A phenylalanine on one strand of the target, a VOC domain-containing protein from Bacteroidota, marks a site that it shares with histidines, lysines and acidic residues. The binder is a 76-residue miniprotein with two helices. All structures here, and the effect of every sequence change, are computed rather than measured.

Target sequence: MRKIEHIGIAVKNLETSNQLFEKLLGTPAYKMEEVASEGVKTSFFMNGPNKIELLEATNPDSPIAKFLEKKGEGIHHIAFDVEDIVSEIARLKEEGFTVLNETPKKGADNKLVAFLHPKGTNGVLVELCQEIRE

Starting binder sequence: GEDDEDEEAEEELEELMIAFMFMFRPFMRYFEQKLEKLLESGEGDDEKVEKLLEEMEQEMQEIYQEFLEKMEEYQQ

A model of the two together, with the target as the first chain:
């Protein structure tokens, strides 16, 4: 693990939480994005080298809606930037963590991504991300 | 409940399902970004768009298969 790349926070209402986090962080969201197929709308905030993502469900079938029903508002996932995701997956499996997608998958912003089962990380979904160099 | 182990196992399974449902978001974001770039550049011919859609379908199927494998582990 090199650094925290971002923290995702499940919220009930982006308009309200955007105002709250603008006050907290001292800067407005720099981007908002909706992934309609997955029922997730996201506001993005910068905090130094790290990002804060506020996540709102846009329909009841969204994983964020399911999370909110079970756990309420709060930290949904933490993403760690890694230098070599294949090596990190192997190391984490040796340490006893459950990796959900053992083959890294392409993600947004030119990244490879993998996720750990939240059971092994105190109920927090852990994401690993590696920047793809071309 | 009388059987805390069954209740704990059901909670772990639900967390697994929610986590796998969320995993599709970064992959859909990837494909949406690539599609947008193809269309904005004017270089997105039908062959390039079709290849991108085929890649998306394949990767989504791989995620679904990993989910099924993990689900079987919990149901044994």
């Amino acid at each position: 693990m090199r650094k925290i790349e971002h923290i995702g926070i499940a919220v009930k209402n982006l308009e309200t939480s955007n105002q709250l986090f603008e006050k907290l962080l001292g800067t407005p969201a720099y981007k908002m994005e909706e992934v309609a197929s997955e029922g997730v709308k996201t506001s993005f905030f910068m905090n130094g080298p790290n990002k804060i993502e506020l996540l709102e469900a846009t329909n009841p079938d969204s994983p964020i809606a399911k999370f909110l029903e079970k756990k309420g508002e709060g930290i949904h996932h933490i993403a760690f930037d890694v230098e070599d995701i294949v090596s990190e997956i192997a190391r984490l499996k040796e340490e006893g963590f459950t990796v959900l997608n053992e083959t890294p998958k392409k993600g947004a912003d030119n990244k490879l991504v993998a996720f750990l089962h939240p059971k092994g990380t105190n109920g927090v979904l852990v994401e690993l991300c590696q920047e793809i160099r071309e | 409940g009388e059987d805390d182990e069954d209740e704990e196992a059901e909670e772990e399974l639900e967390e697994l399902m929610i986590a796998f449902m969320f995993m599709f978001r970064p992959f859909m974001r990837y494909f949406e970004q690539k599609l947008e770039k193809l269309l904005e550049s004017g270089e997105g011919d039908d062959e390039k768009v079709e290849k991108l859609l085929e890649e998306m379908e394949q990767e989504m199927q791989e995620i679904y298969q990993e989910f099924l494998e993990k689900m079987e582990e919990y149901q044994q």

Each design modifies the best design so far. Substitutions always refer to the binder.

Q: Do D45V and M60V strengthen binding to the target?

A: No, predicted binding gets weaker, so the starting design stays. Neither position, in a loop and helix 2 respectively, steadily contacts the target before or after. Binder M23 loses touch with target L100, but the contacts offer no clear explanation.

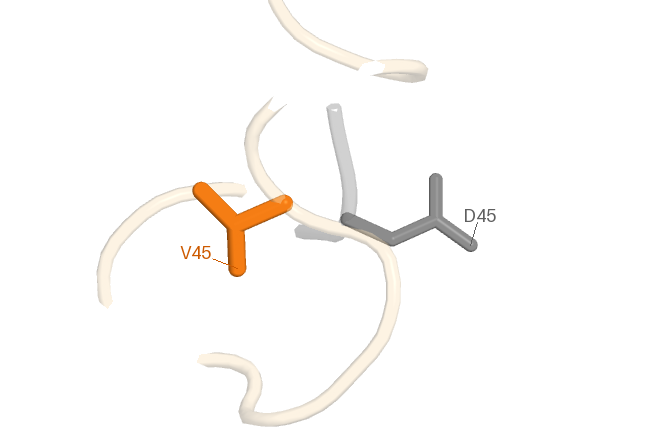
D45V, with the old side chain gray and the new one orange; target residues, blue in close-ups, are too distant to appear. In every panel, a dashed line is a polar contact in that particular model; some don't hold up in repeat predictions, and the text doesn't count them.

Q: Does the R25Y/P26E variant represent an improvement in binding?

A: Yes, a predicted improvement, and both substitutions carry forward. Y25 gives up arginine's salt bridge to target E53, keeps the contact with V40 and hydrogen bond to T42, and adds V35 and E38. E26 loses proline's contacts with target A108 and F115 and sits near the like-charged E53 and E127. Broader packing at 25 may outweigh that repulsion, though neither substitution is tested alone.

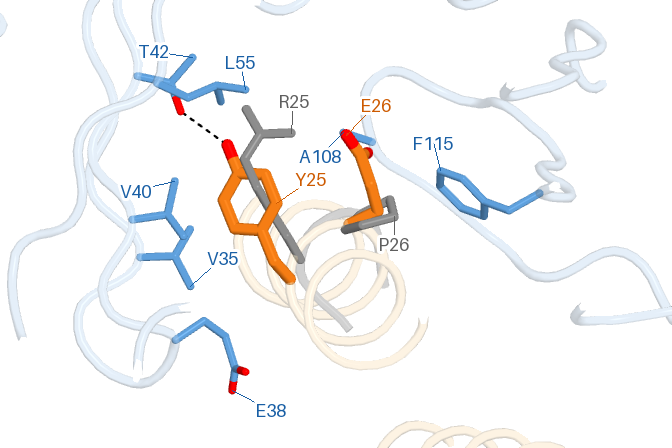
R25Y and P26E with target V35, E38, V40, T42, A108 and F115.

Q: Any binding penalty or bonus from E11K and F22I?

A: A predicted penalty, so both are dropped. Binder F22 nestles among target L55, I64, H76, H77 and F115, whereas isoleucine reaches P63, H76 and F115, probably filling the pocket less well. K11 loses a faint contact with target K70.

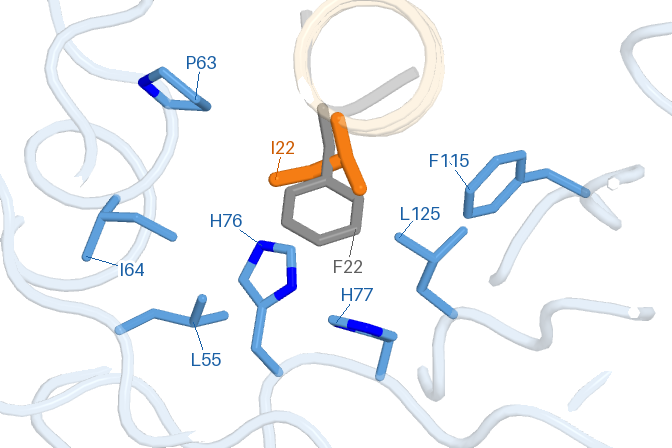
F22I among target L55, P63, I64, H76, H77 and F115.

Q: Are A19P and I63D good or bad news for binding?

A: Bad news: modelled binding suffers, and neither is kept. P19 meets target P118, and D63 swaps packing against target K105 for a salt bridge. However, binder E12 loses its hydrogen bond to target H117, and binder E15 its salt bridge to target K71. Proline may distort helix 1.

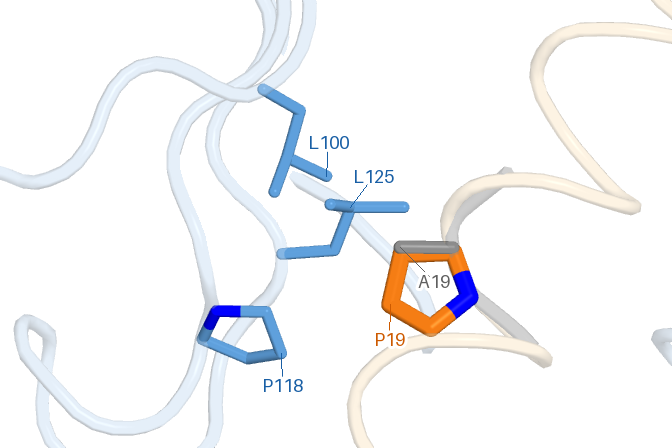
A19P near target L100, P118 and L125.

Q: Rank L16E/E66K against the best design so far: which binds more strongly?

A: The best design so far is predicted to, and it stays. E16 still touches target L100 and H117, but puts a charge where leucine was nonpolar. K66 loses glutamate's salt bridge to target K105 and most of its contact with N101. Either could be costly.

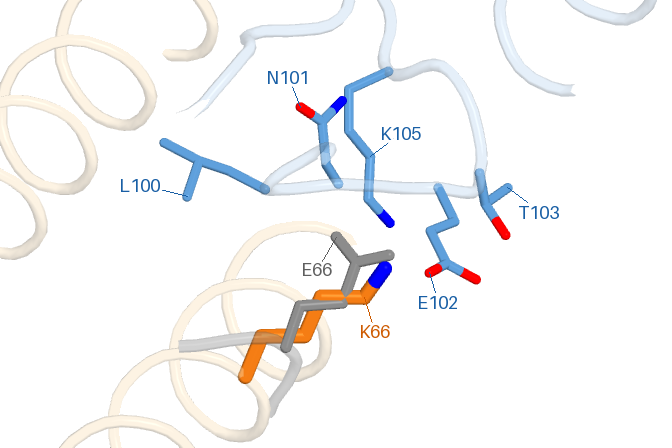
E66K near target N101, E102 and K105.

Q: Do E12L and F22P strengthen binding?

A: No, computed binding gets far weaker, and both are discarded. L12 loses the hydrogen bond to target H117 and salt bridge to K119. P22 touches target H76, F115 and L125 but leaves L55, I64 and H77. Proline probably both underfills the pocket and strains the helix.

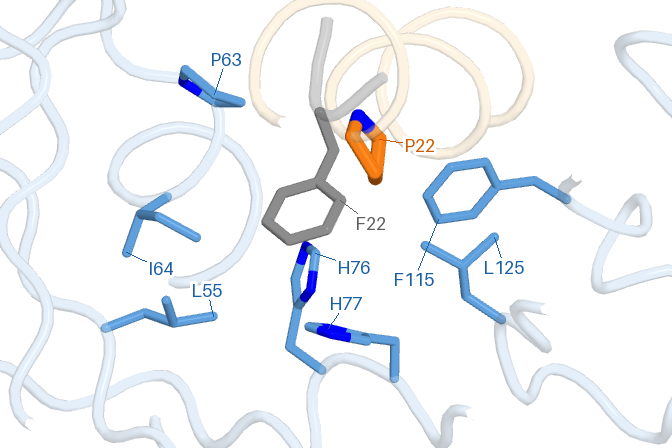
F22P among target L55, I64, H76, H77, F115 and L125.

Q: Does the E14R/F22N variant represent an improvement?

A: No, a large predicted regression, so it is set aside. R14 turns a salt bridge with target K70 into a meeting of positive charges. Small, polar N22 reaches only target H76 and L125. Both changes plausibly hurt.

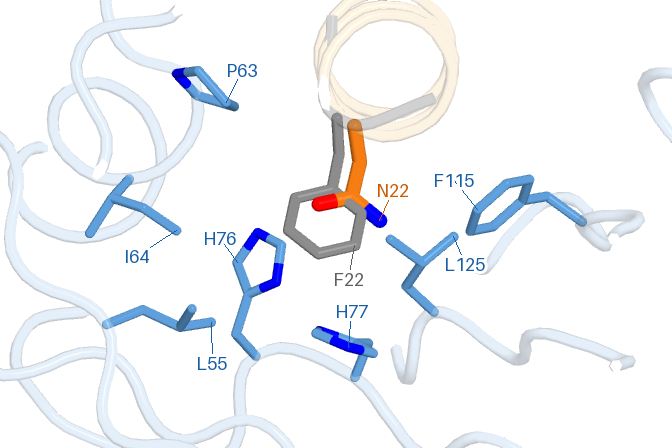
F22N among target I64, H76, H77, F115 and L125.

Q: Any binding penalty or bonus from E11Y and Y25T?

A: Neither is predicted, and the pair is not adopted. T25 still rests against target V35, E38 and V40 but loses the hydrogen bond to T42. Y11 gains packing and a backbone hydrogen bond with target K70. The effects may cancel, or both may be small.

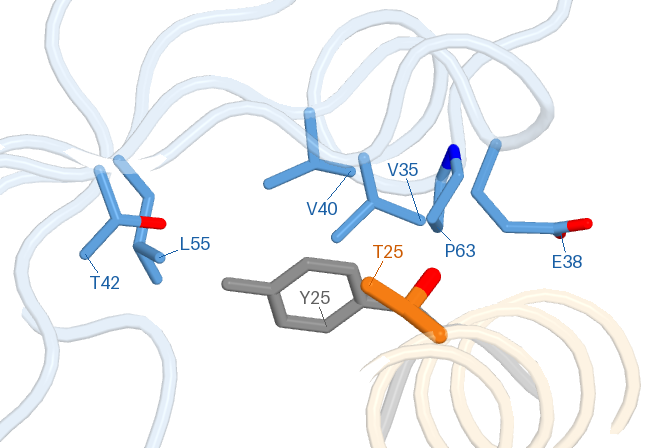
Y25T beside target V35, E38, V40 and T42.

Q: Are E15L and E59N good or bad news for binding?

A: Neutral news in the prediction, so nothing carries forward. L15 still touches target K70 and trades a salt bridge to K71 for contact with P118, perhaps an even exchange. N59 gives up only a glancing contact with target K105.

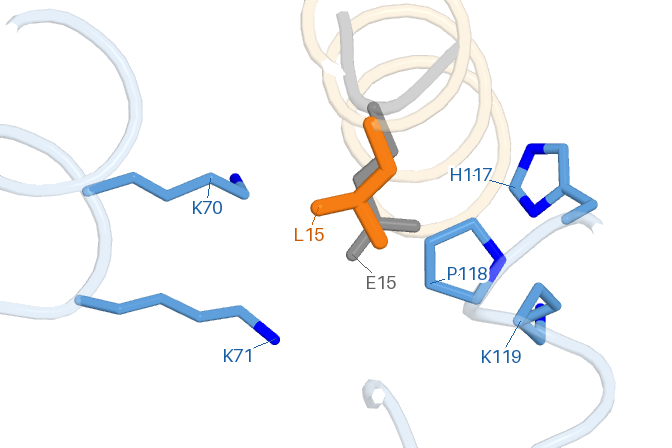
E15L beside target K70, K71 and P118.

Q: Rank E15D/M23I against the best design so far: which binds more strongly?

A: The variant is predicted to be stronger and becomes the best design so far. The shorter D15 forms its salt bridge with target K70 instead of K71 and touches P118. I23 keeps methionine's partners, target N101 and F115. Combining charge pairing with packing at 15 may help, as may a less flexible side chain at 23, but their shares cannot be separated.

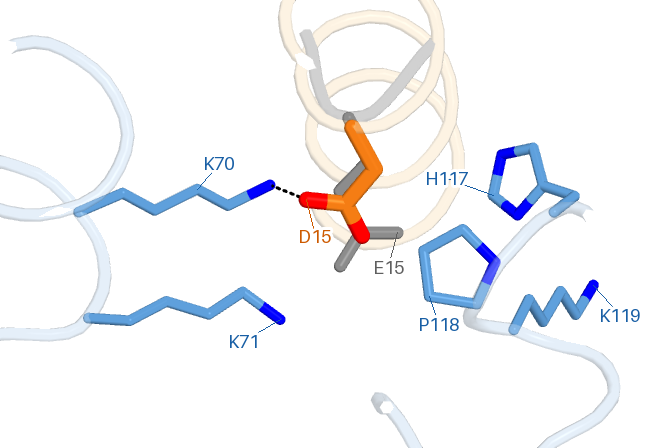
E15D beside target K70, K71 and P118.

Q: Do F27L and E32D strengthen binding?

A: No, expected binding stays about the same, and neither is retained. Position 27 merely grazes target K106 with either side chain. D32 brushes target V35, where glutamate also brushed E34 and S37, so little changes at the interface.

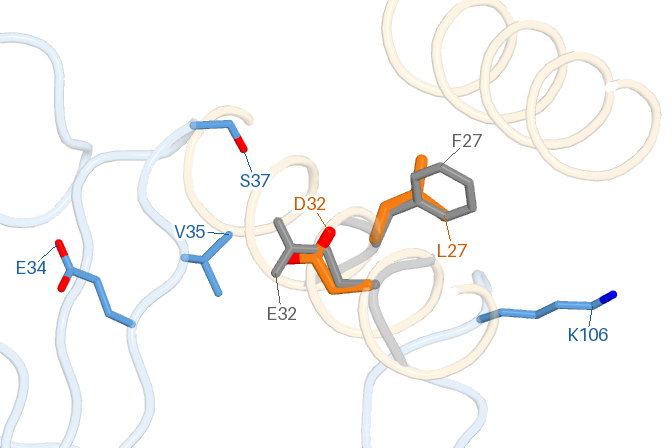
E32D and F27L near target E34, V35, S37 and K106.

Q: Does the Q33N/Y74F variant represent an improvement?

A: No, modelled binding is neither better nor worse, so the best design so far stands. The shorter N33 loses contact with target A108 and hydrogen bonds to D109. F74 keeps target H117 and adds T98. Either those bonds matter little or the new packing compensates.

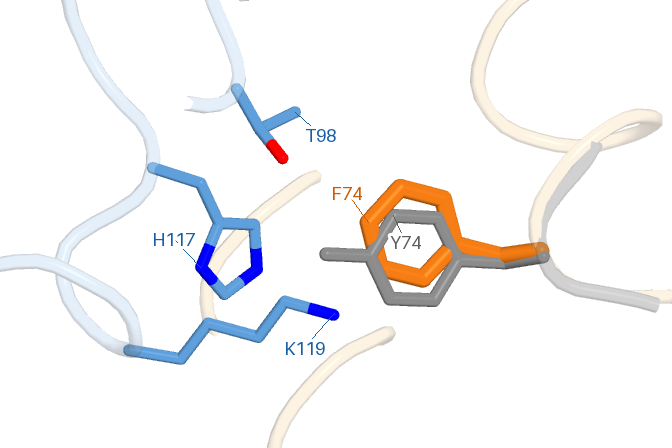
Y74F near target T98, H117 and K119.

Q: Any binding penalty or bonus from F22Y and I23K?

A: A large predicted penalty, and both are dropped. Y22 gains a hydrogen bond to target H77 and contact with L55 but leaves P63 and I64. K23 hydrogen-bonds to target N101 while bringing a charge beside F115. Burying polar groups may cost more than the new bonds repay.

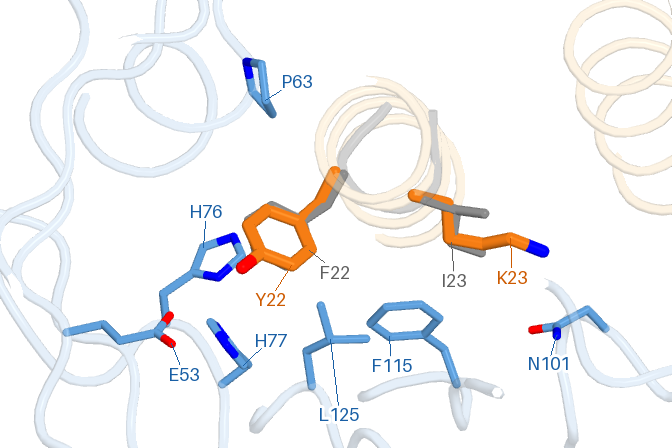
F22Y and I23K with target P63, H76, H77, N101 and F115.

Q: Are M21L and Y74H good or bad news for binding?

A: Neutral news: computed binding is about level, and neither is kept. L21 holds on to target P63 but loses K66, while H74 loses target H117. These contacts appear dispensable.

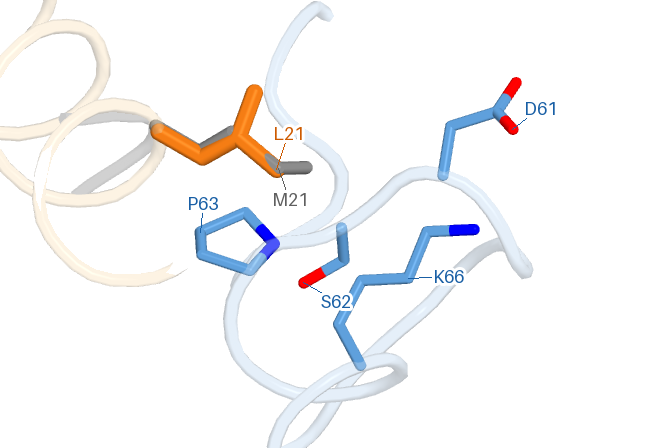
M21L near target P63 and K66.

Q: Rank F27V/K70H against the best design so far: which binds more strongly?

A: The variant is expected to be stronger, and both substitutions carry forward. V27 settles against target K105, where phenylalanine only skimmed K106. Binder H70 loses a salt bridge to target E102, keeps the L100 packing and the hydrogen bond to V99's backbone, and adds one to L100's backbone. A closer fit at either position could explain the gain.

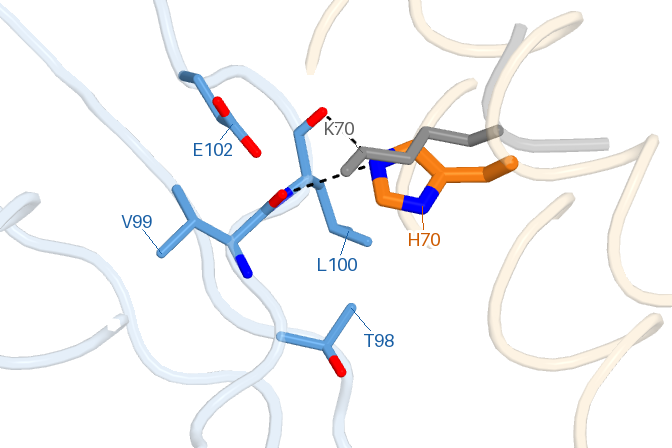
Binder K70H beside target V99, L100 and E102.

Q: Do F22I and E26R strengthen binding?

A: No, predicted binding gets far weaker, and the pair is discarded. R26 replaces repulsion from target E127 with a salt bridge and hydrogen-bonds to H77, but I22 loses target I64 and H77. As F22I also appears in an earlier setback, poor pocket filling is a likely cause, though the bulky arginine may contribute.

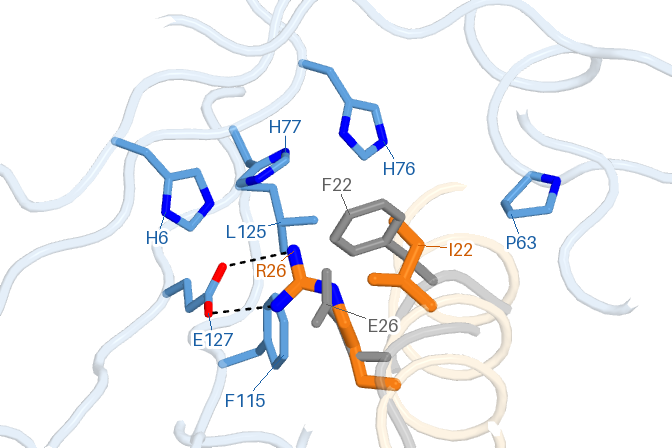
F22I and E26R with target P63, H76, H77, F115 and E127.

Q: Does the F20L/E62A variant represent an improvement?

A: No, a predicted regression, so neither substitution stays. L20 no longer reaches target L100, and A62 cannot form glutamate's salt bridge with target K105. Binder E12 also loses its polar links to target H117 and K119. Any of these losses could matter.

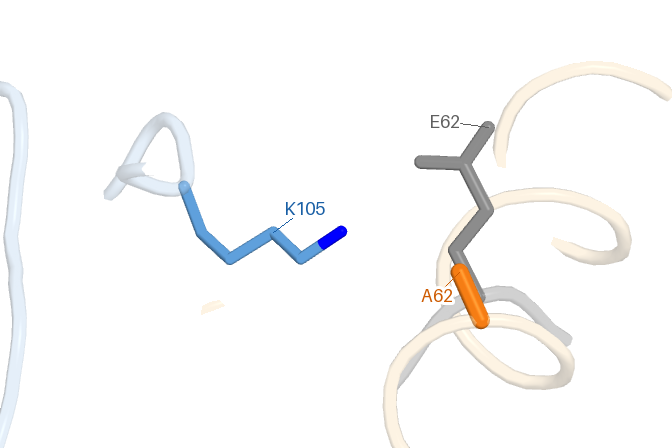
E62A beside target K105.

The best design overall carries E15D, M23I, R25Y, P26E, F27V and K70H. It is predicted to bind far better than the start, and its interface is modelled with confidence.

Final binder sequence: GEDDEDEEAEEELEDLMIAFMFIFYEVMRYFEQKLEKLLESGEGDDEKVEKLLEEMEQEMQEIYQEFLEHMEEYQQ

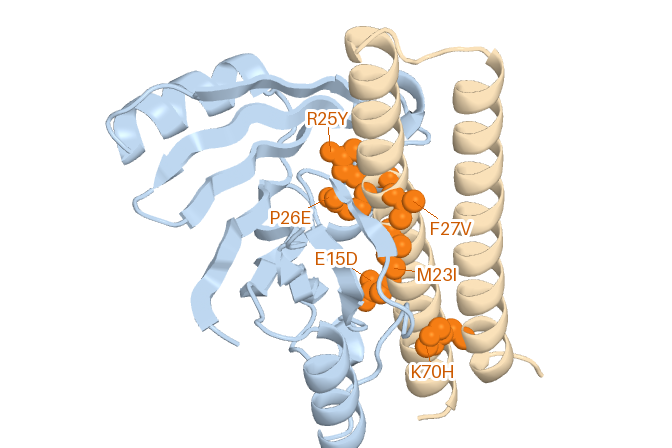
The final complex, with the target pale blue, the binder pale orange and side chains that differ from the start as orange spheres.

Because substitutions come in pairs, preferences at single positions are inferences. The predictions most consistently favor phenylalanine at binder position 22, against target P63, I64, H76, H77 and F115. Around it they favor nonpolar binder residues: L16 by target H117, F20 by L100, I23 by L100 and F115, and V27 by K105. Binder position 25 suits an uncharged side chain spanning target V35, E38 and V40, and position 70 suits a histidine that bonds to the target's backbone.

They also favor acidic binder residues facing the target's lysines: E12 at K119, E14 and D15 around K70 and K71, and E62 at K105. Binder positions 21, 32, 33 and 74 appear more tolerant. The predictions disfavor smaller or more polar residues at 22, charges at 16 or 23, proline at 19 or 22, and positive charges in place of the acids at 14 and 66.